# Minibinder mutations at a strand edge of an acyl-CoA thioester hydrolase

The binder covered an exposed β-strand edge of a Nevskiaceae acyl-CoA thioester hydrolase, together with the adjoining sheet face and an arginine-bearing loop. All structures and statements about binding here came from computation, not from experiments.

Target sequence: MTAYGFWTEERVRFADLDLLGHVNNKAFMTYAESGRVAFLQATGLWQRDAQRQNVVARIELDYLRELHYPNALRIGVRVLRIGRSAFTLGLGMFANGSCVATAVTVLVRIDMHTRRAVALDEDEIARLRPYLAAAP

Starting binder sequence: MSEEEIELYVQLYEAFQDDEDEFERLLKENGFTVLEEIYEDGEITGYVVERILDDRKKVYEISLEPVS

Modelled complex:
Amino acid sequence: MTAYGFWTEERVRFADLDLLGHVNNKAFMTYAESGRVAFLQATGLWQRDAQRQNVVARIELDYLRELHYPNALRIGVRVLRIGRSAFTLGLGMFANGSCVATAVTVLVRIDMHTRRAVALDEDEIARLRPYLAAAP
Amino acid sequence: MSEEEIELYVQLYEAFQDDEDEFERLLKENGFTVLEEIYEDGEITGYVVERILDDRKKVYEISLEPVS
């Protein structure tokens, strides 16, 4: 809990369940997306129709505990590393105080006209820095 | 994840835009095997890959389109 500087809420939906009544692993990708988008919107690194955007170049999910319906999730987001043209997010997904899944995501910053990777500018880096995992 | 590893994913994204041979070379040289191609509207938008690092297999999704 204290490892994350940003939190958002998500909800398990009945449609997320498999035939055994457990949340399908595919749904965790959606929860990771919800947390990621909420963070990027809140920090200003995602805005509709912006000329600079992000590509999810890699996502790795770890499924730690089964998740059941109904449930609410709290999704913590932190920055693990800030690179030149990319940055890494770590997400924790919590139900009833227990971490049920984590995600590690590499995001590449791109220019939408050229579709080329571009360096993070000073403003973008400054927006991410408060959320670095090693921050006090 | 090291800076070098982050830069690998930047290189994979860039190569996909410009140079299919370089993209394939990067995958092979770094131990990726493509398990599945992800399509939207008949175009590849990403890959599910596995990678062997230190005798462990890990499965990843690589996206080649902007997220919104």

In the 68-residue starting binder, strand 3 and the following tail paired with the backbone of target N54, V56 and I59. Helix 1 lay across target V106, V108 and I110, with acidic side chains reaching target R81 and R116. A script chose the mutations, and each design was built on and compared with the best so far, termed the template.

## 1. M1Q+E3Q

Binder M1 rested against target R58 and V106, and binder E3 formed a salt bridge with target R81. Replacing both with glutamine left predicted binding about the same, and the template was retained. Q1 kept a backbone hydrogen bond to target R81, while Q3 made only marginal contact, suggesting that the original side chains were dispensable.

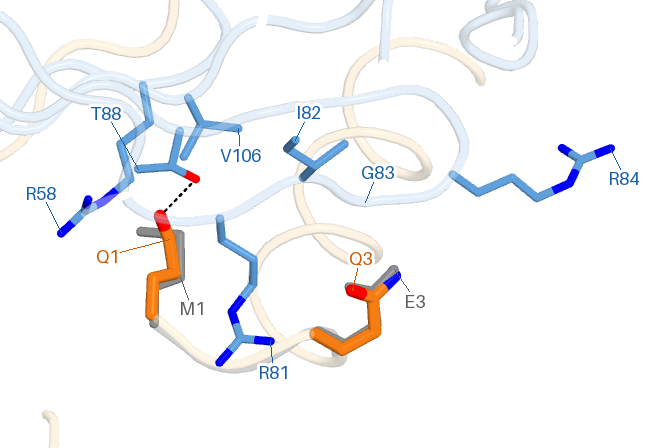
M1Q+E3Q near target R58, R81 and V106, with old side chains gray, new ones orange and target residues blue. Dashes in these pictures mark polar contacts in a single prediction; only those that persist from model to model count as bonds in the text.

## 2. Y13E

Binder Y13 lay against target V55, I110 and R115 and hydrogen-bonded to the R115 backbone. Glutamate here was predicted to weaken binding. No reliable pose emerged, plausibly because a short, charged side chain could not replace an aromatic ring on this largely nonpolar patch.

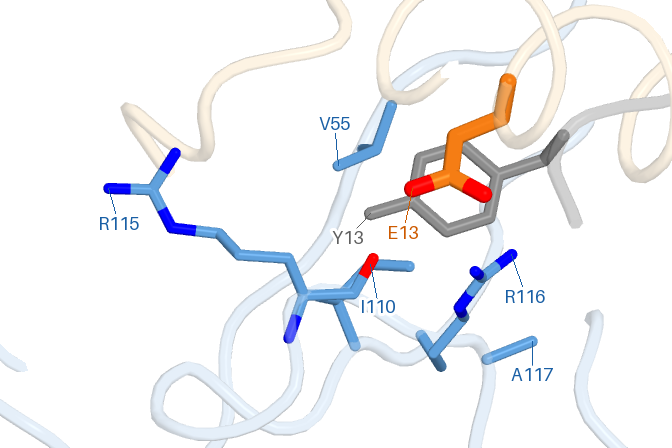
Y13E with target V55, I110 and R115.

## 3. E7M+D18N

Binder E7 only grazed target R84, whereas binder D18 formed a salt bridge with target R116. The double mutant was expected to be a weaker binder. It could not be placed with confidence; losing the charge at position 18 may have mattered, but neither mutation was tested alone.

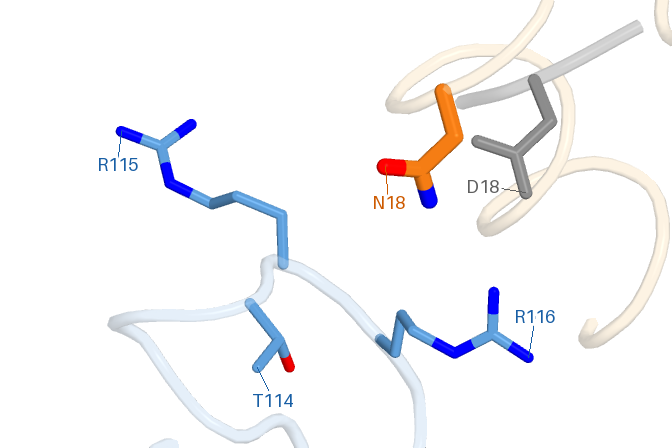
D18N beside target T114, R115 and R116.

## 4. S63L

In strand 3, binder S63 contacted target V56 and paired with its backbone. Leucine was predicted to strengthen binding greatly, and this design became the template. L63 had the same contacts, so these alone did not explain the gain. A larger nonpolar side chain may have buried the valine and shielded the strand pairing more fully.

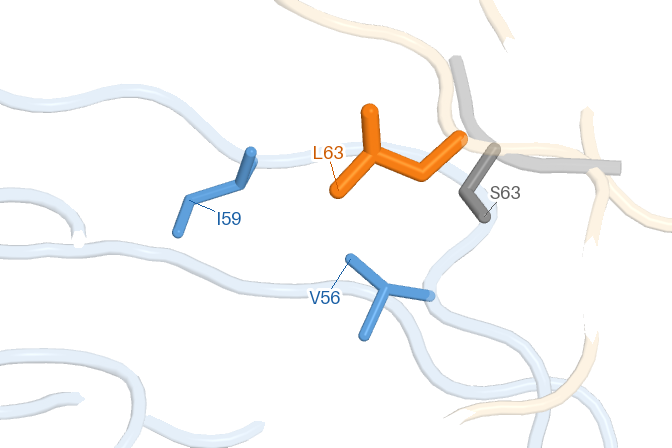
S63L with target V56 and I59.

## 5. E65F

Binder E65, in the tail, formed a salt bridge with target R115. With phenylalanine there, the design was expected to be a weaker binder. F65 found no stable partner, and binder Y13 stopped packing against target R115. The mutation probably exposed a hydrophobic group with nothing to bury it against.

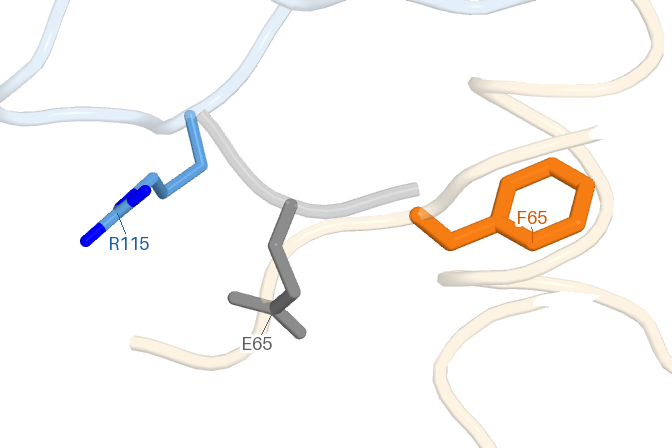
E65F and target R115.

## 6. Y60I+V67I

Binder Y60 hydrogen-bonded to target R58 and lay against R58 and E60, while binder V67 contacted target N54 and paired with its backbone. Together, the isoleucines were predicted to weaken binding. I60 only brushed target E60, and I67 had no lasting contact. The strand and tail may have seated poorly in this combination, without either residue being unsuitable in itself.

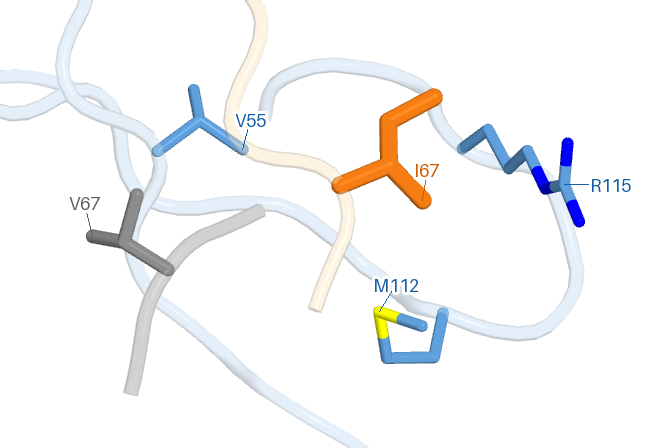
V67I near target V55, M112 and R115, with the old binder superimposed on the new pose.

## 7. I6A+V67N

Binder I6 leaned on target R81, and binder V67 paired with target N54. Weaker binding was predicted when both were replaced. A6 lost steady contact, and N67 scarcely reached target N54. Alanine was perhaps too small and asparagine too polar, although their effects were not separated.

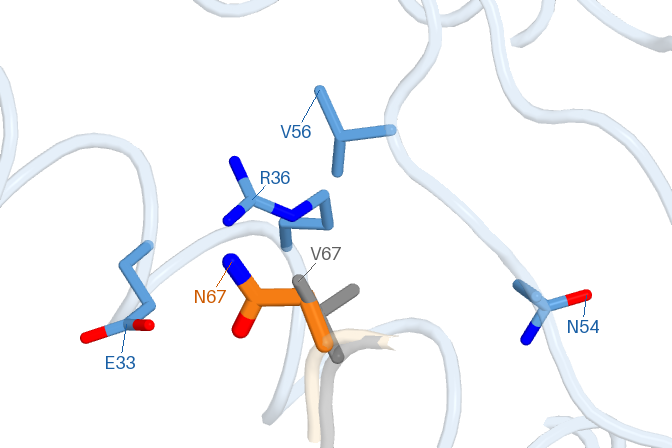
V67N with target E33, R36, N54 and V56.

## 8. Q17D+E65W

Both binder residues lay near target R115, Q17 in marginal contact and E65 in a salt bridge. This design was expected to be a much weaker binder. D17 made no stable contact, and W65 merely skimmed target V55 and V56. As in design 5, an unburied aromatic group may have been costly, though Q17D could also have contributed.

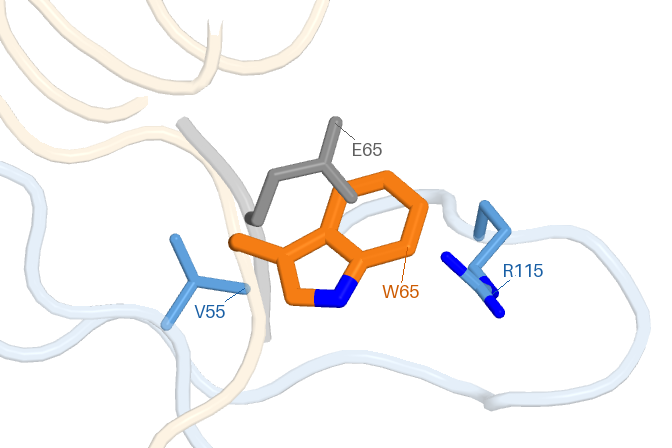
E65W near target V55 and R115.

## 9. I6E+V67I

Binder I6 offered only nonpolar contact to target R81, and binder V67 sat against target N54. The mutations were predicted to strengthen binding, and both were carried forward. E6 added a salt bridge to target R81 and a hydrogen bond to target T88. I67 kept the backbone pairing, nestled against target W46, N54 and V56, and hydrogen-bonded to W46 through its backbone. Charge pairing and fuller packing were both plausible contributors.

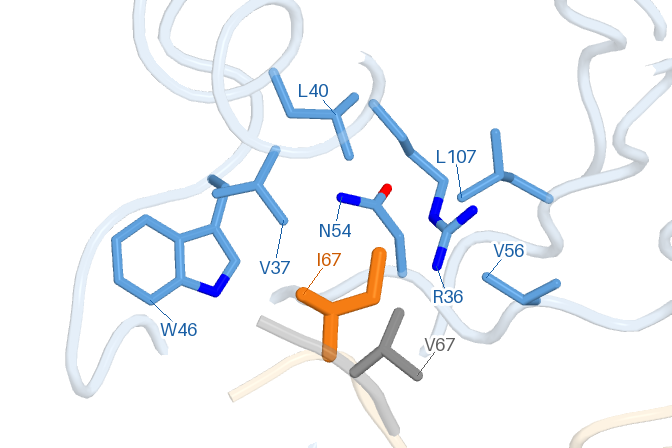
V67I among target V37, L40, W46, N54 and V56.

## 10. E61Y

Binder E61 touched target M29 and paired with the backbone of target I59. Tyrosine made no appreciable difference to predicted binding and was not adopted. Y61 preserved both interactions, consistent with backbone pairing that either side chain could support. Binder Y9 and Y60 lost their hydrogen bonds to target R58, perhaps offsetting packing gained elsewhere.

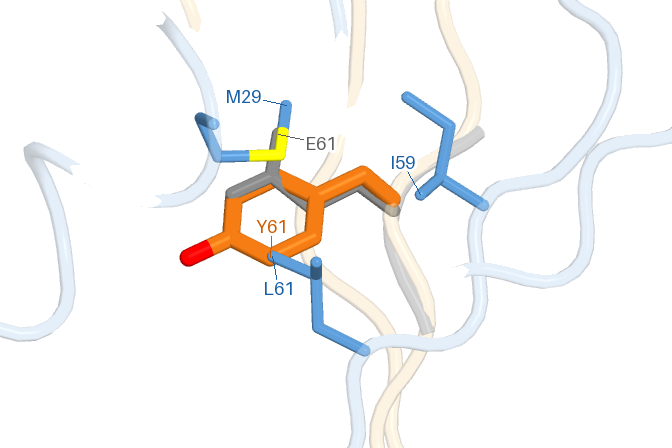
E61Y with target M29, I59 and L61.

## 11. L64F+P66K

Binder L64 hardly touched the target, while binder P66 rested on target V55, I110 and M112. The pair of mutations was predicted to weaken binding. F64 paired with the backbone of target V56 and A57, and K66 paired with target V56 and formed a salt bridge with target E33. However, binder L63 and I67 lost backbone hydrogen bonds to target V56 and W46, respectively, so the rearrangement apparently cost more than it returned.

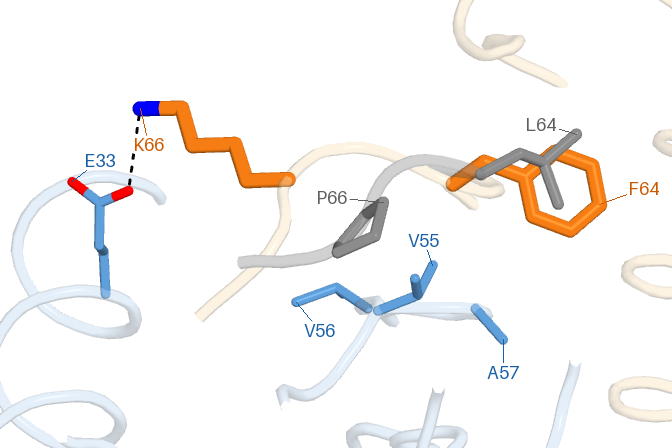
L64F+P66K near target E33, V56 and A57, with the old binder superimposed on the new pose.

## 12. I62L

Binder I62 made only glancing contact with target V56, A57 and R58. The leucine variant was expected to be a weaker binder. L62 settled against target R58 and binder L63 reached target I59, while binder Y9 lost contact with target A57. These changes did not clearly explain the result on this template.

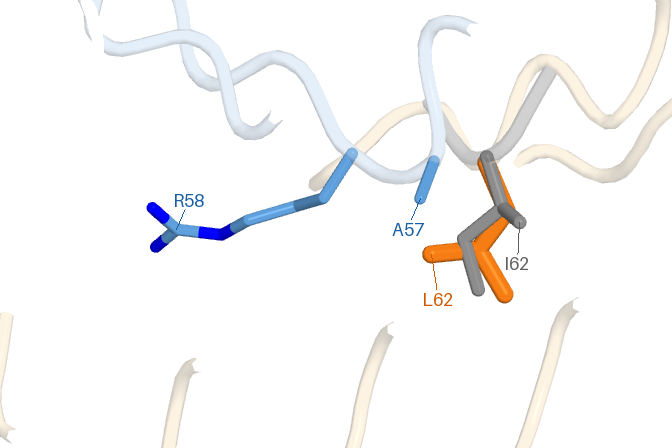
I62L beside target A57 and R58.

## 13. Y60I+E61Y

Binder Y60 contacted target R58 and E60, hydrogen-bonding to the former, and binder E61 engaged target M29 and I59. A stronger binder was expected from this combination, which became the template. I60 retained the packing without the hydrogen bond, and Y61 lay against both target M29 and I59. Since E61Y alone had been neutral, the gain may have come from isoleucine's preference for strands or from the two residues fitting together.

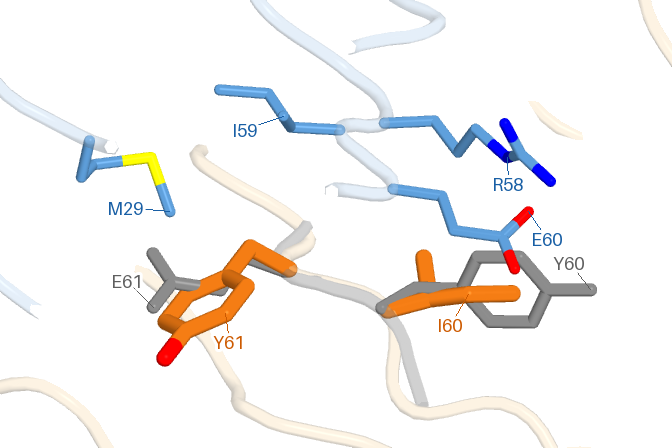
Y60I+E61Y with target M29, R58, I59 and E60.

## 14. I60V+E65I

Binder I60 lay against target R58 and E60; binder E65 now only grazed target N54, V55 and V56. These mutations were predicted to weaken binding sharply. V60 no longer reached target E60, and I65 gained no packing. Reduced coverage at position 60 and another unburied hydrophobic residue at 65 were both possible causes.

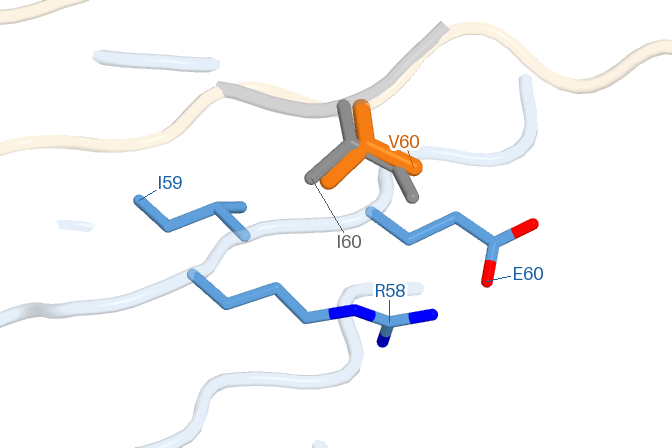
I60V with target R58, I59 and E60.

## 15. P66K+S68Q

Binder P66 rested on target I110, M112 and R115, and the backbone of binder S68 hydrogen-bonded to target R36. This design was expected to be a stronger binder and replaced the template.

K66 again formed a salt bridge with target E33 and paired with target V56. Q68 hydrogen-bonded to target E33 and R36, contacted target V37 and V56, and took over backbone pairing with target N54 from binder I67. The contrast with design 11 suggested that the benefit of a shifted tail depended on its surroundings, with glutamine perhaps anchoring the end.

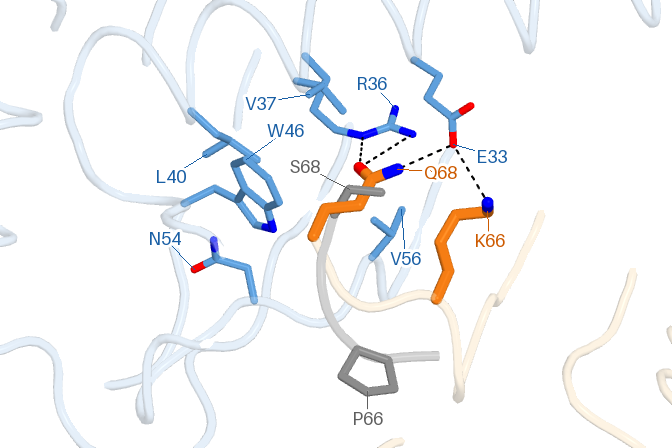
P66K+S68Q among target E33, R36, V37, N54 and V56.

## 16. E6D+D18E

Binder E6 formed a salt bridge with target R81, hydrogen-bonded to target G83 and T88, and touched target A86 and F87. Binder D18 paired its charge with target R116. Swapping the two acids was predicted to weaken binding. Both salt bridges survived, but D6 lost target G83, A86 and F87 while gaining target V106. Shorter reach at position 6 therefore seemed the likelier cause, although it was not isolated.

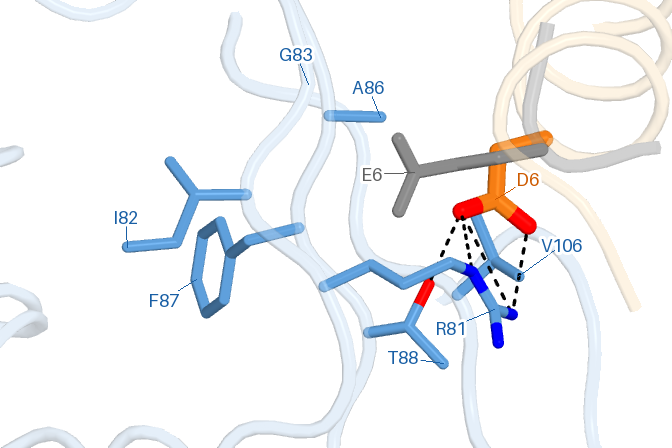
E6D with target R81, G83, A86, F87 and T88.

## 17. I62L

On the current template, binder I62 only brushed target A57. Leucine was predicted to strengthen binding and was kept. L62 lay against target R58, just as in design 12, so its contacts did not explain the reversal. The intervening mutations at binder positions 60, 61, 66 and 68 may have seated the strand in a way that suited leucine.

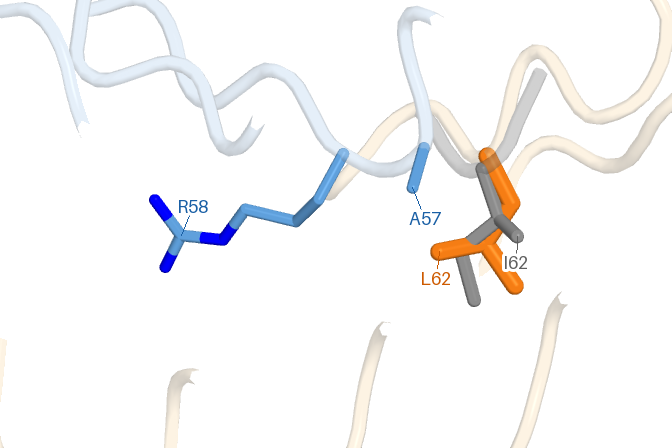
I62L with target A57 and R58.

## 18. Y61R+L62V

Binder Y61 touched target M29 and paired with target I59, while binder L62 contacted target R58. Much weaker binding was predicted for the double mutant. R61 kept both interactions, but V62 lost target R58, and binder I67 lost target I110. Valine may have been too short, and arginine may have been disfavored near an already arginine-rich surface.

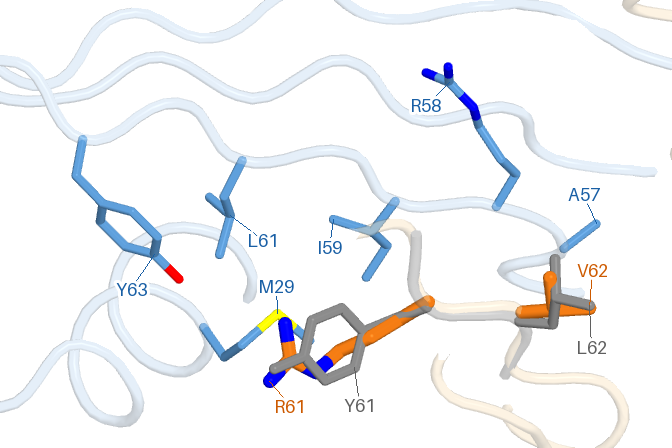
Y61R+L62V near target M29, A57, R58 and I59.

## 19. E6D+E14W

Binder E6 held its network around target R81 and T88. Binder E14 formed a salt bridge with target R116 and hydrogen-bonded to the backbone of target A117. The resulting design was expected to be a far weaker binder. No dependable pose was obtained, possibly because two polar anchors of helix 1 were disturbed at once.

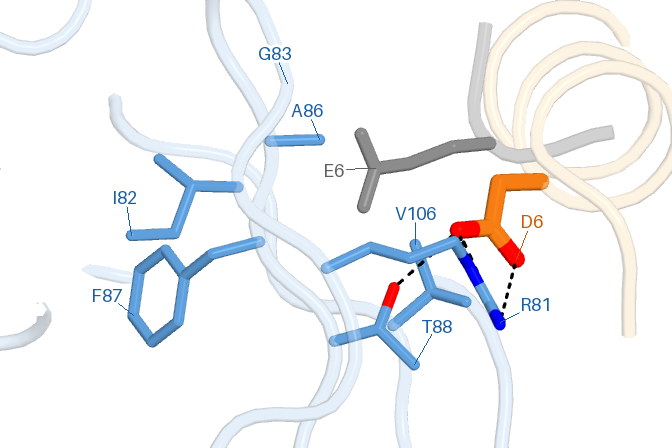
E6D near target R81, G83, T88 and V106.

## Final design and preferences of the target

Design 17 was the best overall and was expected to be a far stronger binder than the starting sequence. It carried I6E+Y60I+E61Y+I62L+S63L+P66K+V67I+S68Q, and its interface was modelled with confidence.

Final binder sequence: MSEEEEELYVQLYEAFQDDEDEFERLLKENGFTVLEEIYEDGEITGYVVERILDDRKKVIYLLLEKIQ

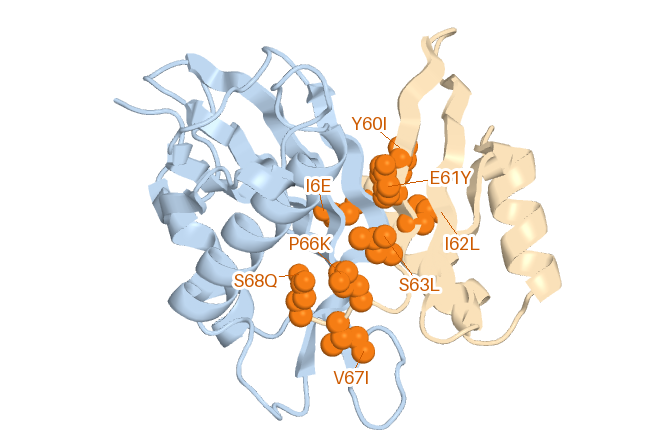
The final complex, with the target pale blue, the binder pale orange and side chains that differ from the start as orange spheres.

The predictions favored a hydrophobic binder strand paired with the backbone of target V56 and I59. Leucine at binder position 63, which ultimately covered both, gave the largest predicted gain from one mutation. Binder I60 and L62 lay against target R58, and binder Y61 against target M29. In the tail, the favored combination placed long polar side chains, K66 and Q68, toward target E33, with nonpolar I67 against target I110 and M112.

On helix 1, the predictions favored aromatic Y13 over target V55 and I110, flanked by acids: E6 for target R81, and E14 and D18 for target R116. Binder Y9 and V10 covered target V106 and V108 but were never varied.

The predictions argued against glutamate at binder position 13 and bulky hydrophobic residues at 65. Designs that shortened residues 6, 60 or 62, or removed the acids facing target R116, were also disfavored, although each carried a second mutation. Preferences along the strand and tail depended on context, so a mutation predicted to weaken one template could still be worth retesting after its neighbors had changed.